# A nanobody against an arginine-rich face of the ribonuclease P protein

This site on the ribonuclease P protein component from Actinomycetota posed a problem of mixed chemistry. Arginines crowded a surface that also exposed phenylalanine, leucine and alanine. An arginine can pair with a carboxylate at its tip or lie against a nonpolar group along its stem, so each binder position involved a choice among charge, hydrogen bonding and hydrophobic fit. All structures and binding effects described here were computed by a model, and none was measured.

Target sequence: MPTVGLIRRLRFRDDFLALRRDGRTVRRGPLEVRFRAFDGDQRNSHGCEPRVAYAISRAVGGAVVRNRIRRRLRVLMTDLLDRVDGPPGGDFLVRVLPAAASCDHATLGHHLAAAVGEFSSEEIR

Starting nanobody (VHH): QVQLQESGGGSVQAGGSLRLSCVASGSIFDDYMFDWYRQAPGKQRELVAGINIFGDTKYGDFVKGRFTISRDNAKNTVYLQMDSLKPEDTAVYYCAALSLDFSLPDGEYWGHGTQVTVSS

The predicted pose of the binder on its target:
Amino acid sequence: MPTVGLIRRLRFRDDFLALRRDGRTVRRGPLEVRFRAFDGDQRNSHGCEPRVAYAISRAVGGAVVRNRIRRRLRVLMTDLLDRVDGPPGGDFLVRVLPAAASCDHATLGHHLAAAVGEFSSEEIR
Amino acid sequence: QVQLQESGGGSVQAGGSLRLSCVASGSIFDDYMFDWYRQAPGKQRELVAGINIFGDTKYGDFVKGRFTISRDNAKNTVYLQMDSLKPEDTAVYYCAALSLDFSLPDGEYWGHGTQVTVSS
Repeated sequence: MPTVGLIRRLRFRDDFLALRRDGRTVRRGPLEVRFRAFDGDQRNSHGCEPRVAYAISRAVGGAVVRNRIRRRLRVLMTDLLDRVDGPPGGDFLVRVLPAAASCDHATLGHHLAAAVGEFSSEEIR
Repeated sequence: QVQLQESGGGSVQAGGSLRLSCVASGSIFDDYMFDWYRQAPGKQRELVAGINIFGDTKYGDFVKGRFTISRDNAKNTVYLQMDSLKPEDTAVYYCAALSLDFSLPDGEYWGHGTQVTVSS
């Protein structure tokens, strides 16, 4: 890939309201992933690049633990969303449950891939 | 359920300062993003400031650096520091919360508001 596709941050109220209204959630292990695909108008306004937020409360662990999990998830999401057979562009919320603190990188990756994979097949529209 | 209680409103002279507080009770505060809105009589409610779970902030265009939103997760409190107040800032100020736990049937909560009055 000449330039890695950028993952942008999902940040503000109206985008989360749209995700709540129109998104779908998949749960795998300690991860809940909610996704809303861009429509044609949003692609024109936002481009094709996905936006991701990672919701990791203090119930998961201290700041060091939460930052480690966030970094792992960012790397894993980048790999998953760069795939040719990946989901269409859209907004993702990855909500992290406390059991994630005890997962190694490979286990967390397995769960994330399984959840995100549910949005790759037949998720047109 | 989340309940929001605003405080800190009152009357000040133009150029003065006020600090609004919004205390959230109920669910886990860390999973909520917060906004301050205001509504003057006869006008539509408008965004004043917002803060997400990461601490990113945004402000309405009229704020022009005069207001600062912040959150203290340990105290379950959101603040709006308002400096250089103008008569045009006279309004009822509302705290609003949005849950990022989408398993909940309702995720949007509003306080009852606190009055801010700025005299010439």

Residues are numbered sequentially along each chain, without an antibody numbering scheme. On the target, Arg13, Phe16, Leu17, Leu19, Arg20 and Arg58 lay in helices. Glu32, Arg34, Ala53, Tyr54, Ala55, Leu93 and Arg95 lay in strands, and Leu10, Arg11, Phe12 and Ser57 in loops. Each variant was made from, and compared with, the best design up to that point, called the parent sequence.

## The CDR3 and CDR2 loops

Phe102→Val changed a CDR3 residue whose ring lay against the target's Leu19, Arg20, Arg34 and Leu93. When introduced into this binder, it was predicted to impair binding, and the parent sequence was kept. Valine still met Arg20 and Arg34 but reached neither leucine. The ring's length and breadth probably let it cover a nonpolar patch between helix and strand that a short, branched side chain could not.

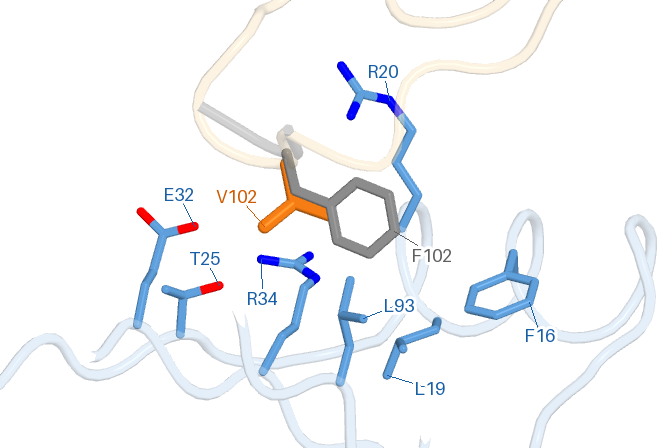
Phe102→Val near the target's Leu19, Arg20, Arg34 and Leu93, with the old side chain in gray, the new one in orange and target residues in blue. Here and below, any dashes link polar atoms that lie close in one sampled model; the description keeps to bonds found in a majority of the models.

Asp56→Ile replaced a CDR2 carboxylate that formed salt bridges with the target's Arg9 and Arg11 and also rested against Arg11. In the model, the change seemed to hurt binding severely, and it was dropped. Isoleucine touched the target's Phe12 instead. Elsewhere, the binder's Phe54 met target Arg70, and its Asp30 lost a hydrogen bond to the backbone of target Arg58. The new nonpolar contacts were apparently a poor exchange for charge pairing.

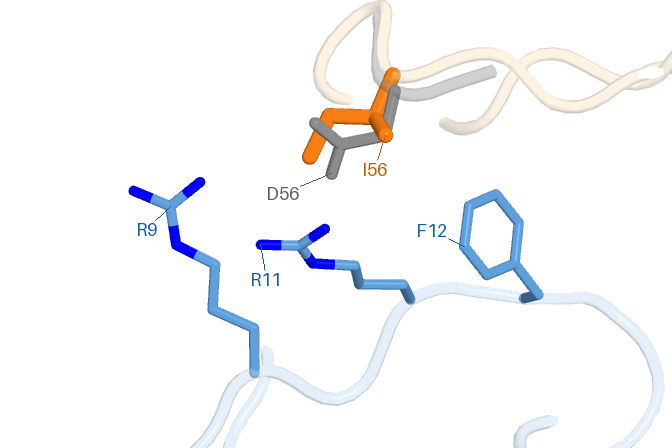
Asp56→Ile beside the target's Arg9, Arg11 and Phe12.

## Around the target's Arg13

Ala96→Asn put an amide at the base of CDR3, where alanine had only grazed Arg13. Recognition of the target was predicted to continue essentially unaltered, so the parent sequence stayed. Asparagine formed a hydrogen bond to Arg13, while the binder's Met33 lost contact with target Phe12 and its Glu108 no longer lay against Arg13. The gain and losses may have cancelled. A new hydrogen bond can also be worth little when it merely replaces one with water.

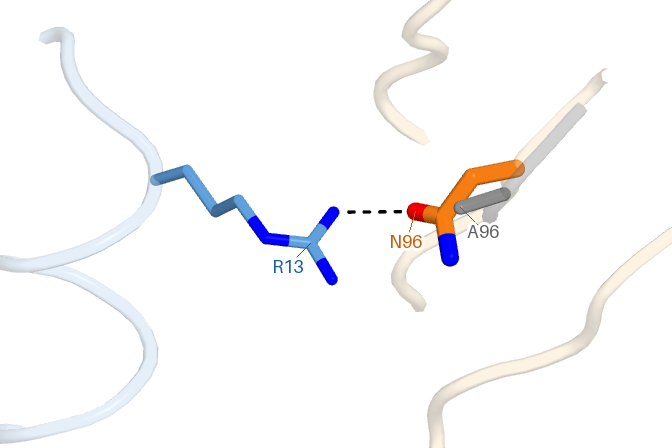
Ala96→Asn next to the target's Arg13.

Met33→Leu altered a CDR1 side chain that touched the target's Phe12, Arg13 and Phe16. This variant's predicted affinity stayed about level with that of the parent sequence, and it was not adopted. Leucine kept both phenylalanines but let go of Arg13, while the binder's Phe54 and Leu100 picked up target Arg70 and Leu93, respectively. Either hydrophobic side chain seemed able to cover the aromatic rings.

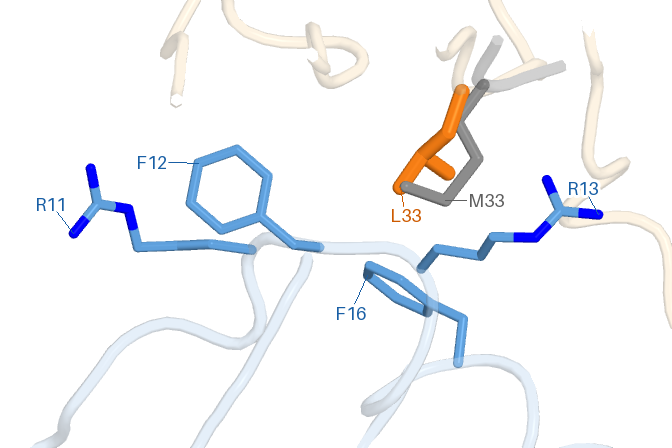
Met33→Leu with the target's Arg11, Phe12, Arg13 and Phe16.

Asp35→Gln exchanged an acid at the end of CDR1, salt-bridged to Arg13, for a longer, neutral amide. The variant was expected to bind more weakly than the parent sequence and was set aside. Glutamine lay against Arg13 and hydrogen-bonded to it, and the binder's Leu100 gained contact with target Leu93. Since the arginine remained engaged, the missing negative charge was the likeliest cost.

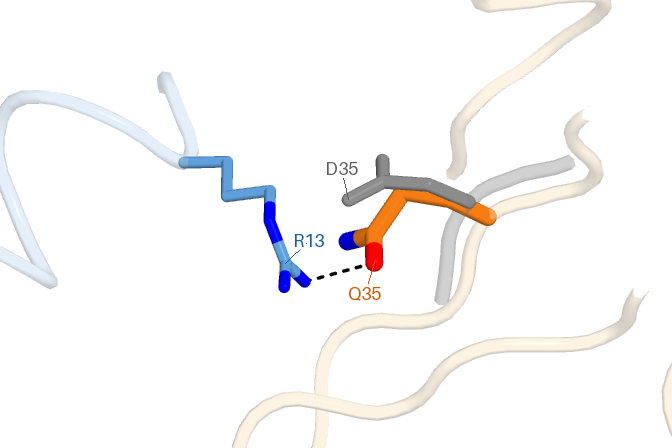
Asp35→Gln next to the target's Arg13.

## CDR1 and the start of CDR3

Asp31→Leu replaced a CDR1 acid that made only glancing contact with the target's Ser57 and Arg95. The variant's computed affinity was higher, and it became the parent sequence. Leucine settled against target Ala55 and Ser57. The neighboring binder residue Asp30 no longer rested on target Arg58, although it kept its salt bridge and hydrogen bond there. Asp31 had formed no salt bridge, so leucine probably added nonpolar contact at little electrostatic cost. Even on this basic surface, an acid was not automatically useful.

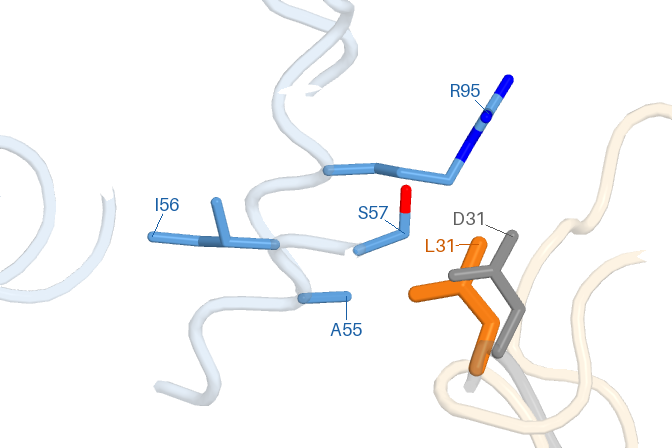
Asp31→Leu with the target's Ala55, Ile56, Ser57 and Arg95.

Leu98→Tyr enlarged a CDR3 residue that, in the new parent sequence, touched Arg13 and Leu17 on the target helix. Introducing it impaired predicted binding, and leucine was retained. Tyrosine kept Leu17 but lost Arg13, and the backbone hydrogen bond from the binder's Pro105 to target Arg20 disappeared. The longer, flat side chain may have fitted the helix poorly and shifted the loop.

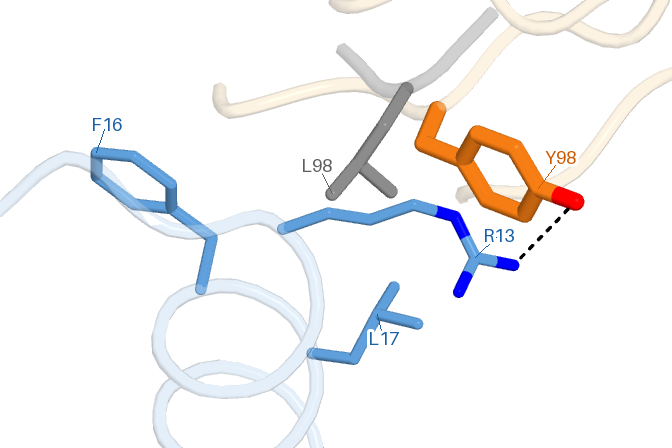
Leu98→Tyr beside the target's Arg13, Phe16 and Leu17.

Asp30→Gln changed the CDR1 residue that touched target Ser57, formed a salt bridge with Arg58 and hydrogen-bonded to that arginine's backbone. The modelled effect was to hurt binding, so the change was not kept. Glutamine lay against Ser57 and Arg58 but made neither polar interaction, and the link between binder Pro105 and target Arg20 was again absent. As at position 35, an amide appeared unable to stand in for a paired carboxylate.

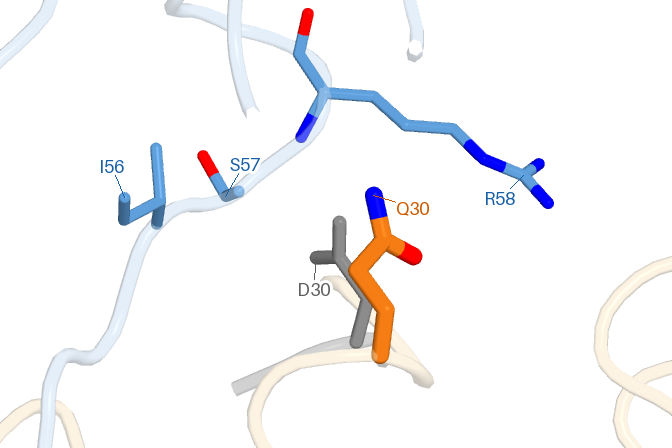
Asp30→Gln with the target's Ile56, Ser57 and Arg58.

Ala97→Glu added an acid near the base of CDR3, where alanine scarcely reached target Arg13. With this change, recognition was predicted to deteriorate sharply, and the parent sequence stood. Glu97 hydrogen-bonded to Arg13 through its backbone but formed no salt bridge, and the binder's framework residue Asn73 lost its backbone hydrogen bond to target Arg58. These contacts did not explain so large a drop. Possibly a long, charged side chain was hard to accommodate where the loop leaves the framework.

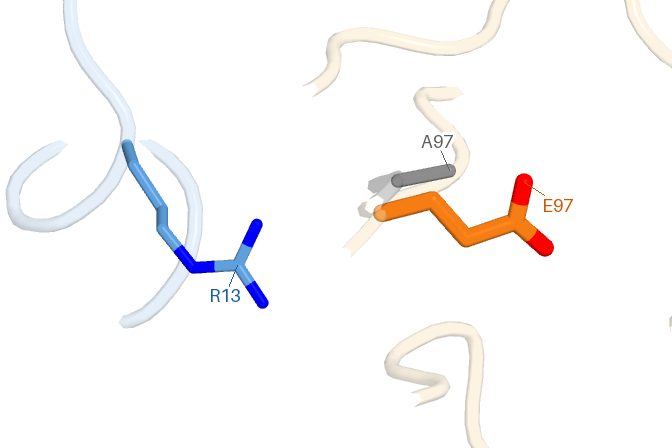
Ala97→Glu near the target's Arg13.

## CDR2 and CDR3 across the helix and strands

Asp56→Tyr returned to the CDR2 acid, which in this parent sequence paired with target Arg9 and rested against Arg11. The variant's predicted affinity sank below that of the parent sequence, and aspartate stayed. Tyrosine preserved the Arg11 contact but gave up the salt bridge. In CDR3, a backbone hydrogen bond to target Arg20 appeared at Asp101 and vanished at Pro105. Both neutral replacements at position 56 had fared worse, suggesting that its charge mattered.

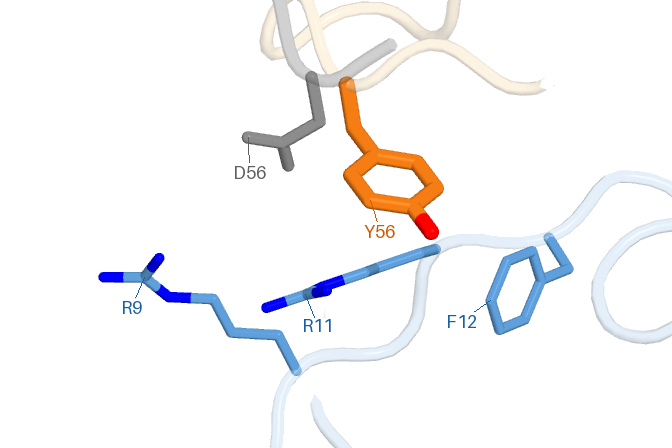
Asp56→Tyr beside the target's Arg9, Arg11 and Phe12.

Leu104→Arg placed a positive charge at a CDR3 position that held target Arg20 through a backbone hydrogen bond. Binding was expected to be on par with the parent sequence, which remained in place. Arginine made the same backbone bond and no new contact. The side chain probably pointed away from the interface, which would explain why a like charge was tolerated near Arg20.

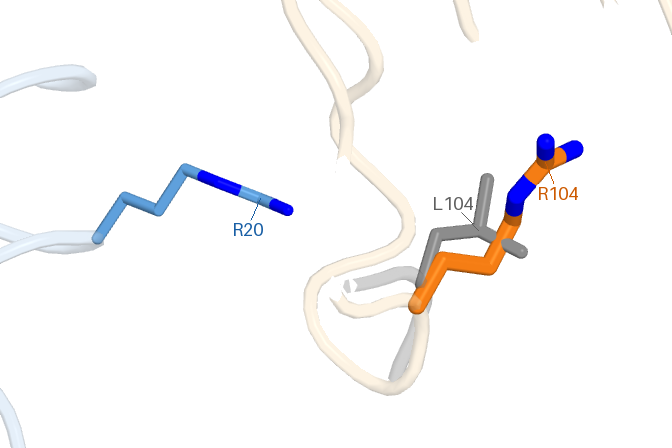
Leu104→Arg next to the target's Arg20.

Phe54→Val shrank a CDR2 residue whose ring lay on the target's strand residues Ala53 and Tyr54. The computed affinity was about the same, and the change was not carried forward. Valine lost both contacts and only brushed target Arg70. Unlike the ring at position 102, this phenylalanine seemingly contributed little, despite touching the target.

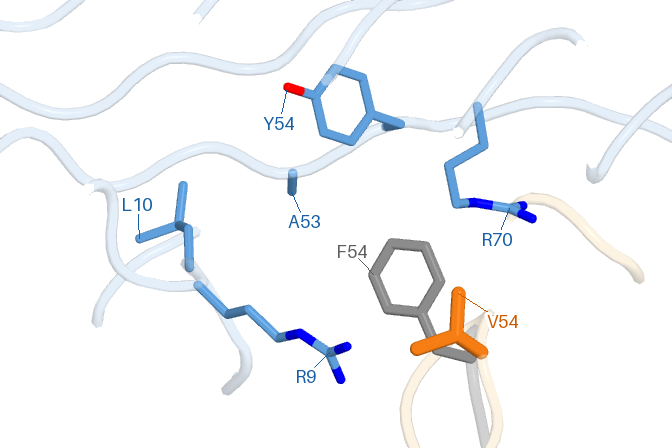
Phe54→Val with the target's Arg9, Leu10, Ala53, Tyr54 and Arg70.

Leu100→Trp enlarged a CDR3 residue that sat against target Phe16. In this binder it was predicted to impair binding greatly, and it was discarded. Tryptophan reached both Phe16 and Leu93, but the loop's other contacts shifted. The binder's Ser99 gained a backbone hydrogen bond to target Arg20 as Pro105 lost its own, and Glu108 no longer lay against target Arg13. The indole may have been too bulky to fit without displacing CDR3.

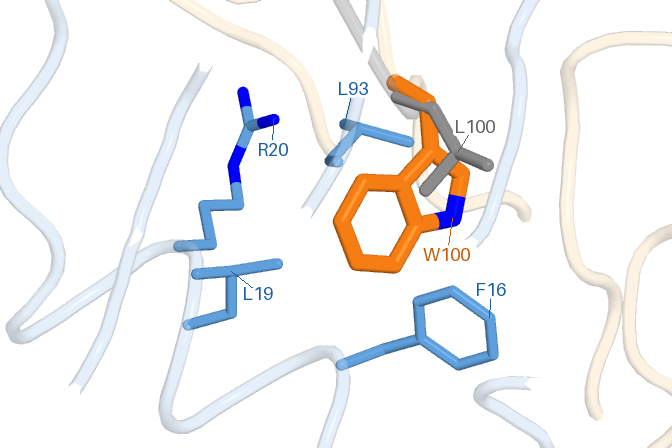
Leu100→Trp among the target's Phe16, Leu19, Arg20 and Leu93.

Phe54→Trp put a larger ring at the CDR2 position that touched target Ala53 and Tyr54. The change seemed to help binding in the model, and this variant became the parent sequence. Tryptophan kept both contacts, extended to target Phe16 and hydrogen-bonded to the backbone of Tyr54. The binder's Asp35 and Tyr37 now lay against target Arg13, and Asp56 against Phe12. Meanwhile, Met33 left Arg13, and Asn73 lost its hydrogen bond to Arg58. Given that valine and phenylalanine had been about equivalent, the gain probably came from the indole's extra reach and its NH donor, which both lacked.

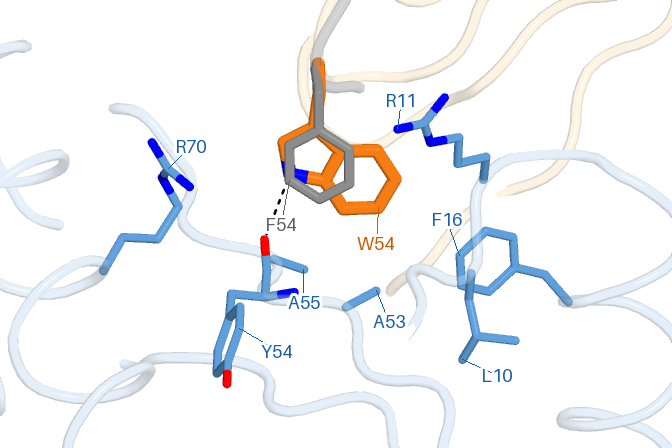
Phe54→Trp with the target's Leu10, Arg11, Phe16, Ala53, Tyr54, Ala55 and Arg70.

Leu98→Ala trimmed the CDR3 leucine, which now touched the target's Arg13, Phe16 and Leu17. Predicted recognition deteriorated, and the parent sequence was kept. Alanine reached only Arg13. Around that arginine, the binder's Met33 regained contact, Tyr37 traded close contact for a hydrogen bond, and Asp35 no longer lay against it. Binder Trp54 also met target Arg11. With tyrosine and alanine both faring worse, leucine's intermediate size and branched shape appeared to suit this helix.

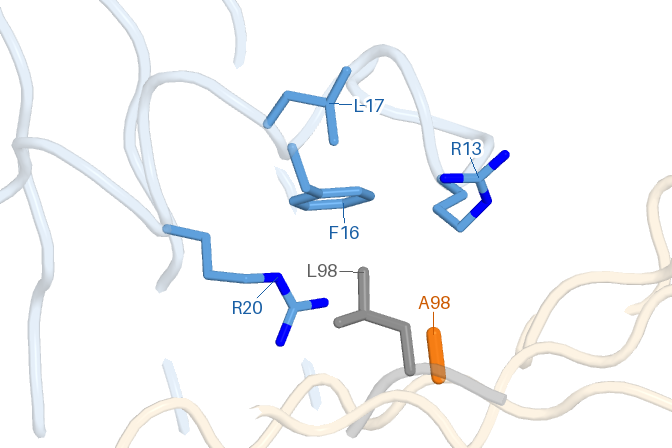
Leu98→Ala beside the target's Arg13, Phe16, Leu17 and Arg20.

## The resulting interface

The best design overall carried Asp31→Leu + Phe54→Trp. It was predicted to bind far better than the starting nanobody, and its interface was modelled with confidence.

Final sequence: QVQLQESGGGSVQAGGSLRLSCVASGSIFDLYMFDWYRQAPGKQRELVAGINIWGDTKYGDFVKGRFTISRDNAKNTVYLQMDSLKPEDTAVYYCAALSLDFSLPDGEYWGHGTQVTVSS

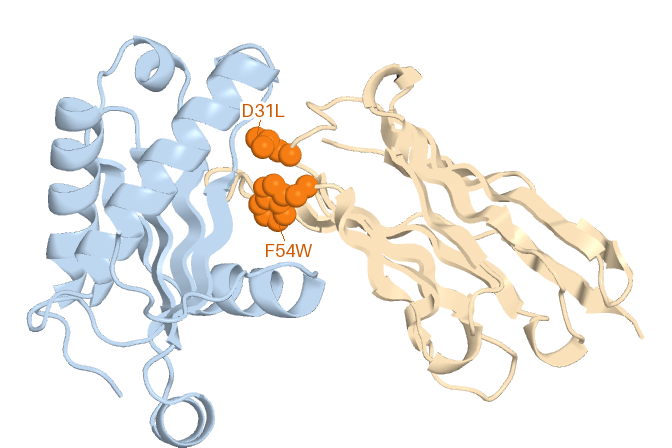
The whole final complex, with the target in pale blue, the binder in pale orange and the side chains that differ from the start as orange spheres.

## What the predictions favor for this target

The predictions favored acids where they paired directly with target arginines: binder Asp30 with Arg58, Asp35 with Arg13, and Asp56 with Arg9 or Arg11. Every neutral replacement tried at these positions weakened predicted binding. The binder's Asp101 and Glu108 also formed salt bridges, with Arg95 and Arg13 respectively, but neither was varied, and Asp101 sat close to the like charge of target Glu32.

Between those anchors, the predictions favored nonpolar side chains matched to the available space. These were leucine at binder position 31 against target Ala55 and Ser57, tryptophan at 54 spanning Phe16 and the Ala53–Tyr54 strand, and phenylalanine at 102 reaching Leu19 and Leu93. Leucines at 98 and 100 suited the helix around Phe16. Position 33 accepted methionine or leucine, while asparagine at 96 and arginine at 104 made little difference.

The changes to avoid, on this computed evidence, were removing a paired carboxylate, shrinking positions 98 or 102, placing bulky aromatics at 98 or 100, and introducing glutamate at 97. An added contact was not enough by itself: the favored changes improved the fit at positions that had apparently contributed little, while leaving the paired acids in place.